Side-chain changes in a minibinder against a putative pre-16S rRNA nuclease

The target was a putative pre-16S rRNA nuclease from Eubacteriales. Its site combined a loop and adjoining strand near the N-terminus with helices toward the C-terminus, and offered both hydrophobic and charged side chains.

Target sequence: MRILALDYGSKTVGLAITDPLGIIVQPLKTIWREREGKLRKTVEEIQETCKEYQVEELVLGYPCHMDGSEGERVERVLAFQEMLQKKIELPIHLYDERLSTMEAEEILRENGVPKDRQKEVLDQVAAQVILEDYLRNREEG

The starting binder had 63 residues and met the site with two helices.

Starting sequence: HRTPVERQIMPSMLRRAAPLREDAFERQMRRVRRNGGDPAAARAVRERFGKAAEFLAGLFAEQ

Computed backbone of the complex, before any changes:
Amino acid sequence: MRILALDYGSKTVGLAITDPLGIIVQPLKTIWREREGKLRKTVEEIQETCKEYQVEELVLGYPCHMDGSEGERVERVLAFQEMLQKKIELPIHLYDERLSTMEAEEILRENGVPKDRQKEVLDQVAAQVILEDYLRNREEG
Amino acid sequence: HRTPVERQIMPSMLRRAAPLREDAFERQMRRVRRNGGDPAAARAVRERFGKAAEFLAGLFAEQ
């Protein structure tokens, strides 16, 4: 079972993917876009990725705190989910992420990635963390 | 194709997979034992996780 995880960012979407058996997680790529609201080509590229890897399920990172302080980011993620669902007939699971960005930044620092290059991979590393946590908690649930 | 930064981080990201695979394997084996220890179920879990280990080894070899 191939699972694709998505980390939605302001000008990026980070992708991570499982092996065909849904056990090994690896970063896949970062999709760049010109502006935050310019998502049509981003969604098309995700759709193409789902076809290429025969993805059966998507996991979309969701801001873990439902307080009012992150309301706009939540709304953007939910709008992105709707855009995805219009083009992709696969289940999309929202996953409440506690540590994705901070853990991804720690990983990049430990690997000696210069600060001015970290944005190139940050979101796909965060997507991997999300997918790893999703798989662990799915088994316990 | 991976960028230079992506290639730089890949070994570290793949090293995360080994302990996570072992933890998942142990959890699934505990579930088999709780459900009566069916030998066919135990073999299926071992085979599935063995294939995952081979897949991971292949990814490391590509680095």

All structures were predicted, and every judgment of binding was computed from their interfaces rather than measured. Each mutant was compared with the reference, meaning the best design up to that point.

With Q28E, in the binder's first helix, the modelled interface deteriorated sharply. Binder Gln28 had formed a hydrogen bond to target Glu139, whereas the mutant could not be placed reliably on the target. Replacing the amide with a carboxylate removed a hydrogen bond donor and probably brought negative charges together.

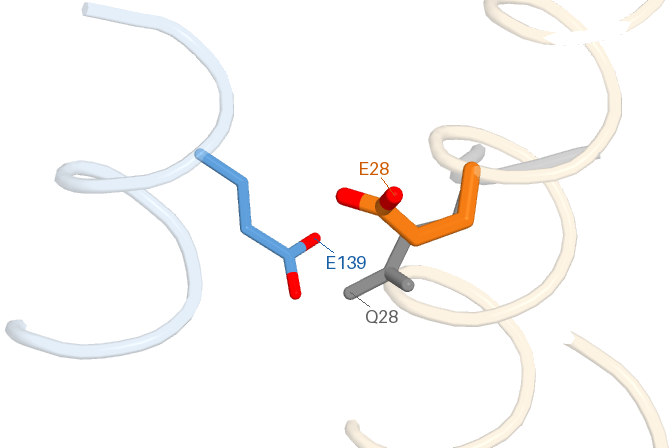
Q28E is laid onto the reference pose beside target Glu139, with the old side chain in gray, the new one in orange and the target in blue. Only one of the repeated predictions is pictured each time, with dashes for its possible hydrogen bonds; the text counts only contacts that most of the models share.

R21V, on the same helix, left the modelled interface about as it was and was not kept. Valine rested against target Ile23 and Ile24 as arginine had, suggesting that these contacts needed only hydrocarbon. Elsewhere, binder Arg2 lost its hydrogen bond to the backbone of target Pro27, and binder Ala17 lost contact with target Ile24.

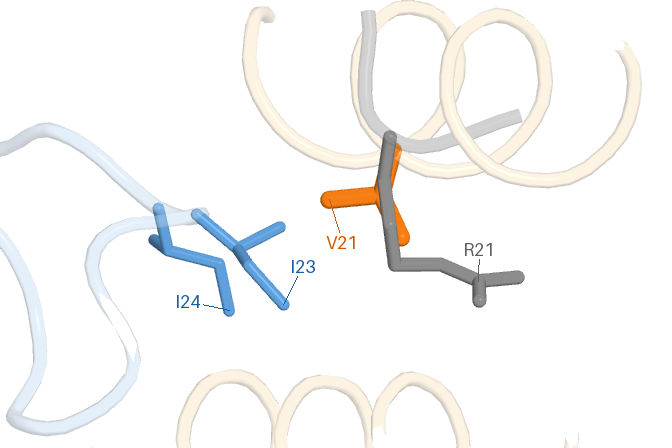
R21V is shown with target Ile23 and Ile24.

V5L, near the start of the first helix, improved the modelled interface and became part of the reference. Valine had touched target Val113, Arg117 and Val121, and the longer leucine kept these contacts while also reaching Glu120. The added packing apparently outweighed the loss of a hydrogen bond from binder Gln8 to the backbone of target Asn111.

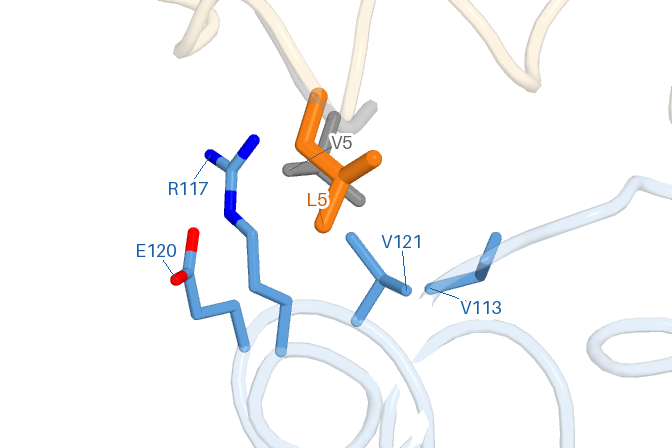
V5L is shown with target Val113, Arg117, Glu120 and Val121.

The modelled interface deteriorated greatly with R2L, in the binder's N-terminal loop. Arginine had donated a hydrogen bond to the backbone of target Pro27. A leucine side chain cannot do so, which may explain why no dependable binding arrangement emerged.

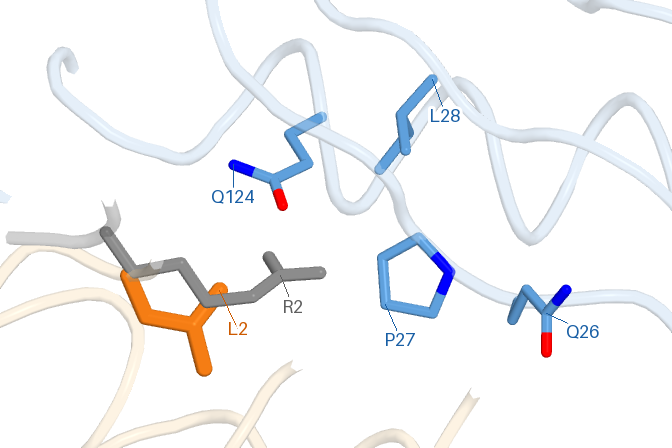
R2L is shown with target Gln26, Pro27, Leu28 and Gln124.

R21Y made no appreciable difference to the modelled interface, so the reference stood. Tyrosine only grazed target Ile23 and Ile24, against which arginine had rested. Binder Gln8 regained its hydrogen bond to the backbone of target Asn111, perhaps offsetting the looser fit.

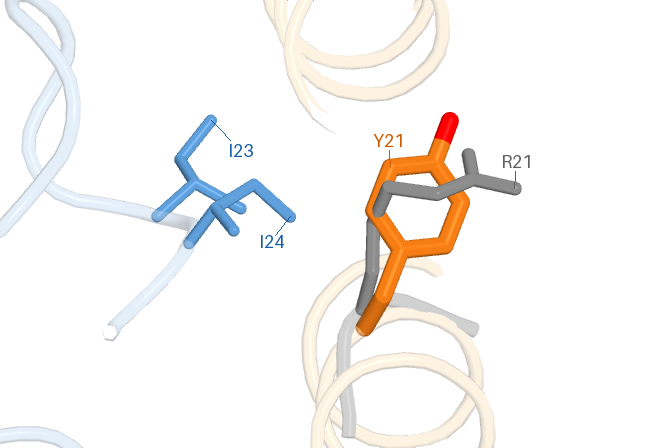
R21Y is shown with target Ile23 and Ile24.

K51E, in the second helix, caused the modelled interface to deteriorate severely. Binder Lys51 had lain against target Leu21, and the mutant's position on the target was uncertain. The shorter glutamate offers less hydrocarbon to a leucine, and its negative charge may also have been unwelcome near a target loop containing Asp19.

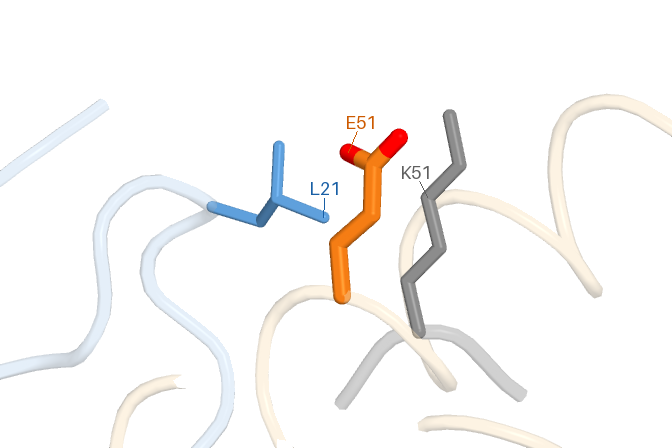
K51E is shown with target Leu21.

With F55A, a turn farther along, the modelled interface also deteriorated greatly. The ring of binder Phe55 had covered target Asp19, Pro20 and Ile24, and the alanine mutant gave no convincing complex. A methyl group was presumably too small to fill the space against this loop.

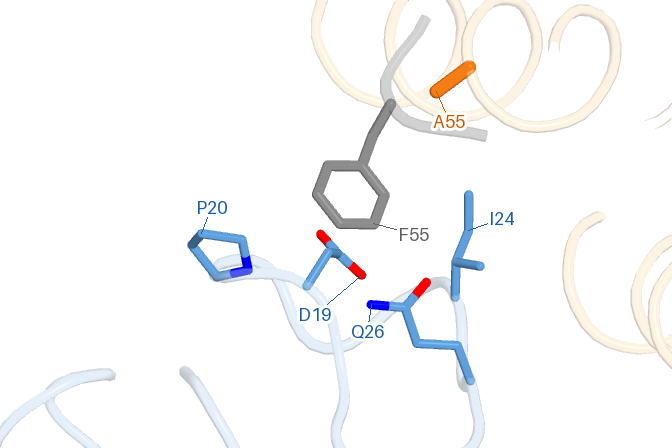
F55A is shown with target Asp19, Pro20, Ile24 and Gln26.

In the A24N mutant, altered in the first helix, the modelled interface deteriorated. Alanine had scarcely reached target Glu139, whereas asparagine lay against it and formed a hydrogen bond, and binder Leu20 gained contact with target Arg136. However, binder Ala17 parted from target Ile24, and binder Arg48 and Lys51 lost their hold on target Leu21. The new polar contact seemed to come at the expense of the hydrophobic loop.

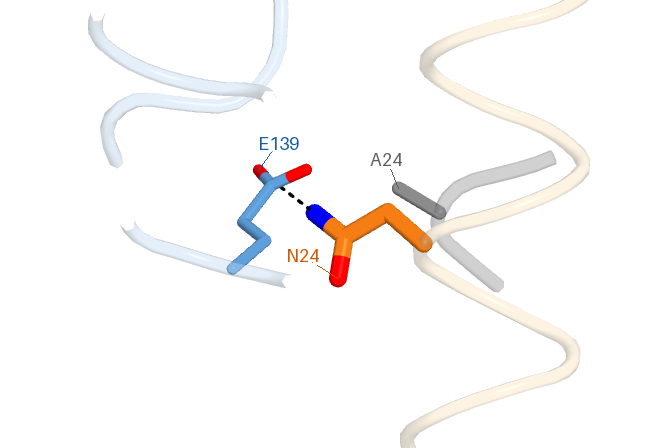
A24N is shown with target Glu139.

F55Y improved the modelled interface greatly and joined V5L in the reference. Tyrosine covered the same target residues as phenylalanine, namely Asp19, Pro20 and Ile24. Its hydroxyl may have suited the partly polar surroundings, but the unchanged contacts did not explain so large a gain.

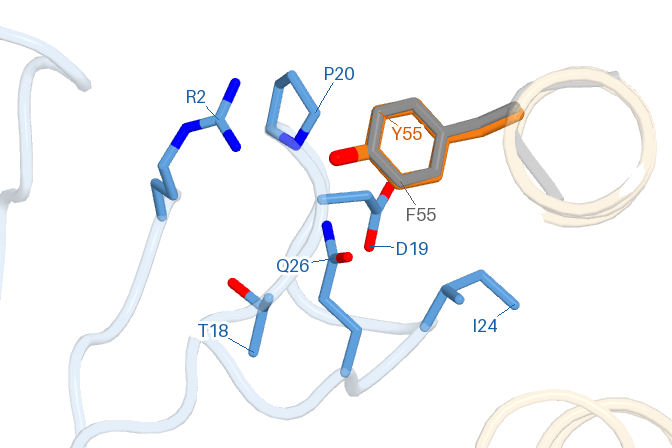
F55Y is shown with target Arg2, Thr18, Asp19, Pro20, Ile24 and Gln26.

When R21Y was made in this new reference, the modelled interface deteriorated. As before, tyrosine made only glancing contact with target Ile23 and Ile24, while binder Gln8 recovered its bond to target Asn111. The contacts did not reveal why a previously neutral change now carried a cost, but the result cautioned against assuming that an effect transfers between backgrounds.

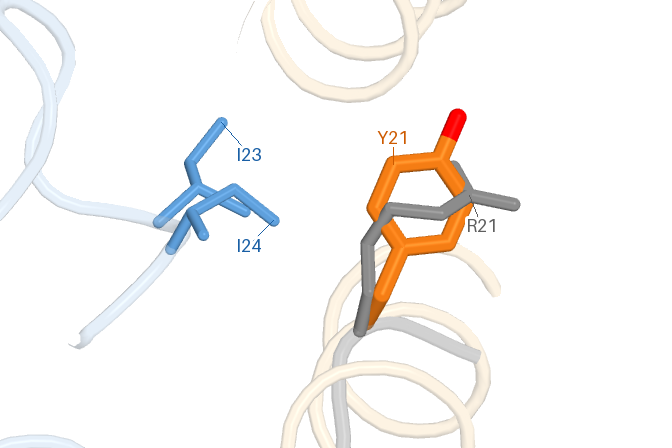
R21Y is shown beside target Ile23 and Ile24.

The modelled interface deteriorated with M13I, in the first helix. Methionine had touched target Pro27, Ile107, Val125 and Gln128, with a backbone hydrogen bond to the last. Isoleucine lost that bond and the Ile107 contact, while binder Ala17 and Arg21 lost contact with target Ile24 and Ile23, respectively. The shorter, β-branched side chain probably could not follow the path of the flexible methionine.

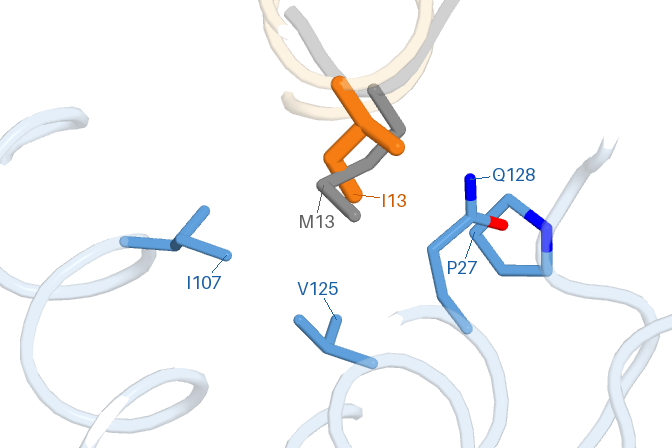
M13I is shown with target Pro27, Ile107, Val125 and Gln128.

I9H, a turn earlier, made the modelled interface deteriorate steeply. Binder Ile9 had nestled against target Leu108 and Val121, and the mutant had no reliably predicted placement. The flat, polar imidazole was probably a poor match for this aliphatic patch.

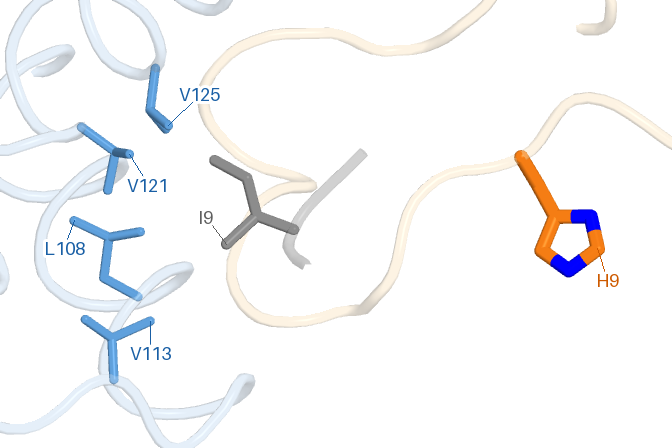
I9H is laid onto the reference pose beside target Leu108, Val113, Val121 and Val125.

With L59Y, near the end of the second helix, the modelled interface deteriorated greatly. Leucine had rested against target Gln26, but with tyrosine the arrangement of the complex became uncertain. The larger, rigid ring may have crowded the target strand.

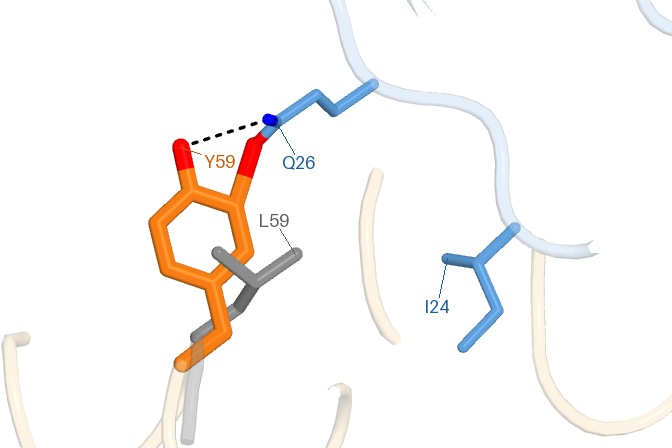
L59Y is shown with target Ile24 and Gln26.

A24L improved the modelled interface and was carried forward. Where alanine had only brushed target Glu139, leucine reached target Ile23 and Leu135, linking the loop to a helix. Binder Asp23 gained a salt bridge to target Arg136, and binder Arg16 and Leu20 gained packing against target Glu132 and Arg136, respectively. Target Glu139 lost its salt bridge with binder Arg27 and its backbone hydrogen bond with binder Arg31. Together with A24N, this suggested that position 24 was better used for hydrophobic packing than for bonding to Glu139.

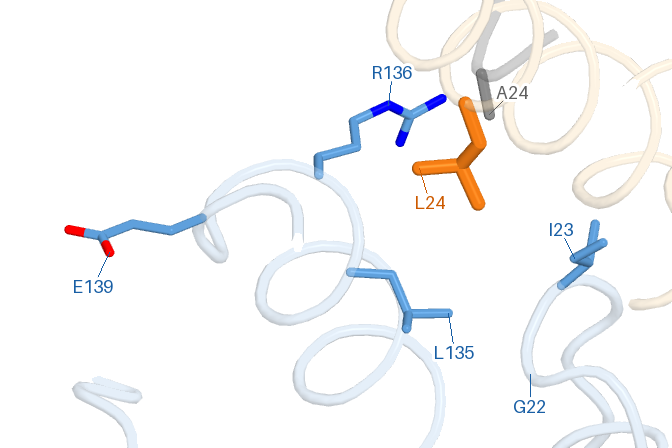
A24L is shown with target Gly22, Ile23, Leu135, Arg136 and Glu139.

The reversion L5V left the modelled interface essentially unchanged, and the reference kept leucine. Valine gave up contact with target Glu120, while binder Gln8 again bonded to the backbone of target Asn111. The trade that had earlier favored leucine appeared to be even in this background.

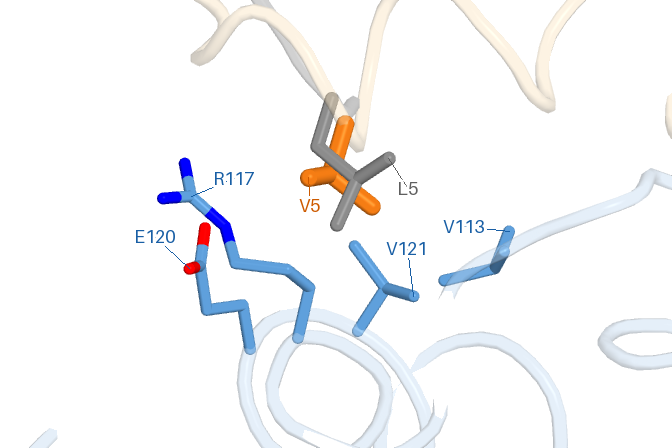
L5V is shown with target Val113, Arg117, Glu120 and Val121.

With R2Y, the modelled interface held roughly steady, and the change was not adopted. Like arginine, tyrosine formed hydrogen bonds to target Gln26 and the backbone of Pro27. It also touched target Leu28, and binder Tyr55 gained a hydrogen bond to the target's own Arg2. Set beside R2L, this implied that hydrogen bonding mattered more than positive charge at binder position 2.

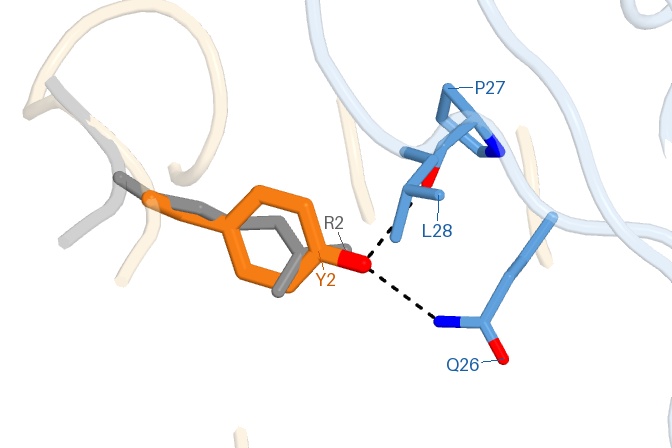
R2Y is shown with target Gln26, Pro27 and Leu28.

The best design overall carried V5L, A24L and F55Y. Its interface was predicted with confidence and was greatly improved over that of the starting binder.

Final sequence: HRTPLERQIMPSMLRRAAPLREDLFERQMRRVRRNGGDPAAARAVRERFGKAAEYLAGLFAEQ

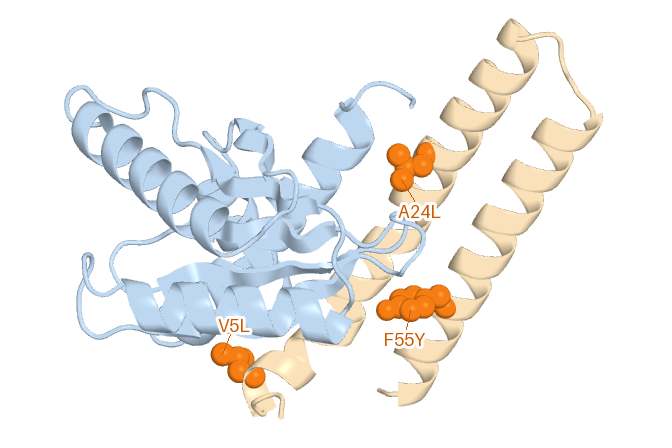
The final complex is shown with the target in pale blue, the binder in pale orange and the side chains changed by V5L, A24L and F55Y as orange spheres.

The predictions favored a binder that covered the target loop from Asp19 to Ile24, using an aromatic ring at position 55, preferably tyrosine, along with Lys51 and a leucine at position 24 that also reached target Leu135. Against the target helices they favored aliphatic side chains at binder positions 5 and 9 and a flexible methionine at 13. Along the target strand they favored a long hydrogen bond donor at position 2, either arginine or tyrosine, and leucine over tyrosine at 59. Binder Arg16 formed salt bridges with target Glu103 and Glu132, although its contribution was never tested. The binder changes to avoid, according to the models, were glutamate at 28 or 51, histidine at 9, asparagine at 24, isoleucine at 13, leucine at 2, loss of the ring at 55 and, once Tyr55 was present, tyrosine at 21.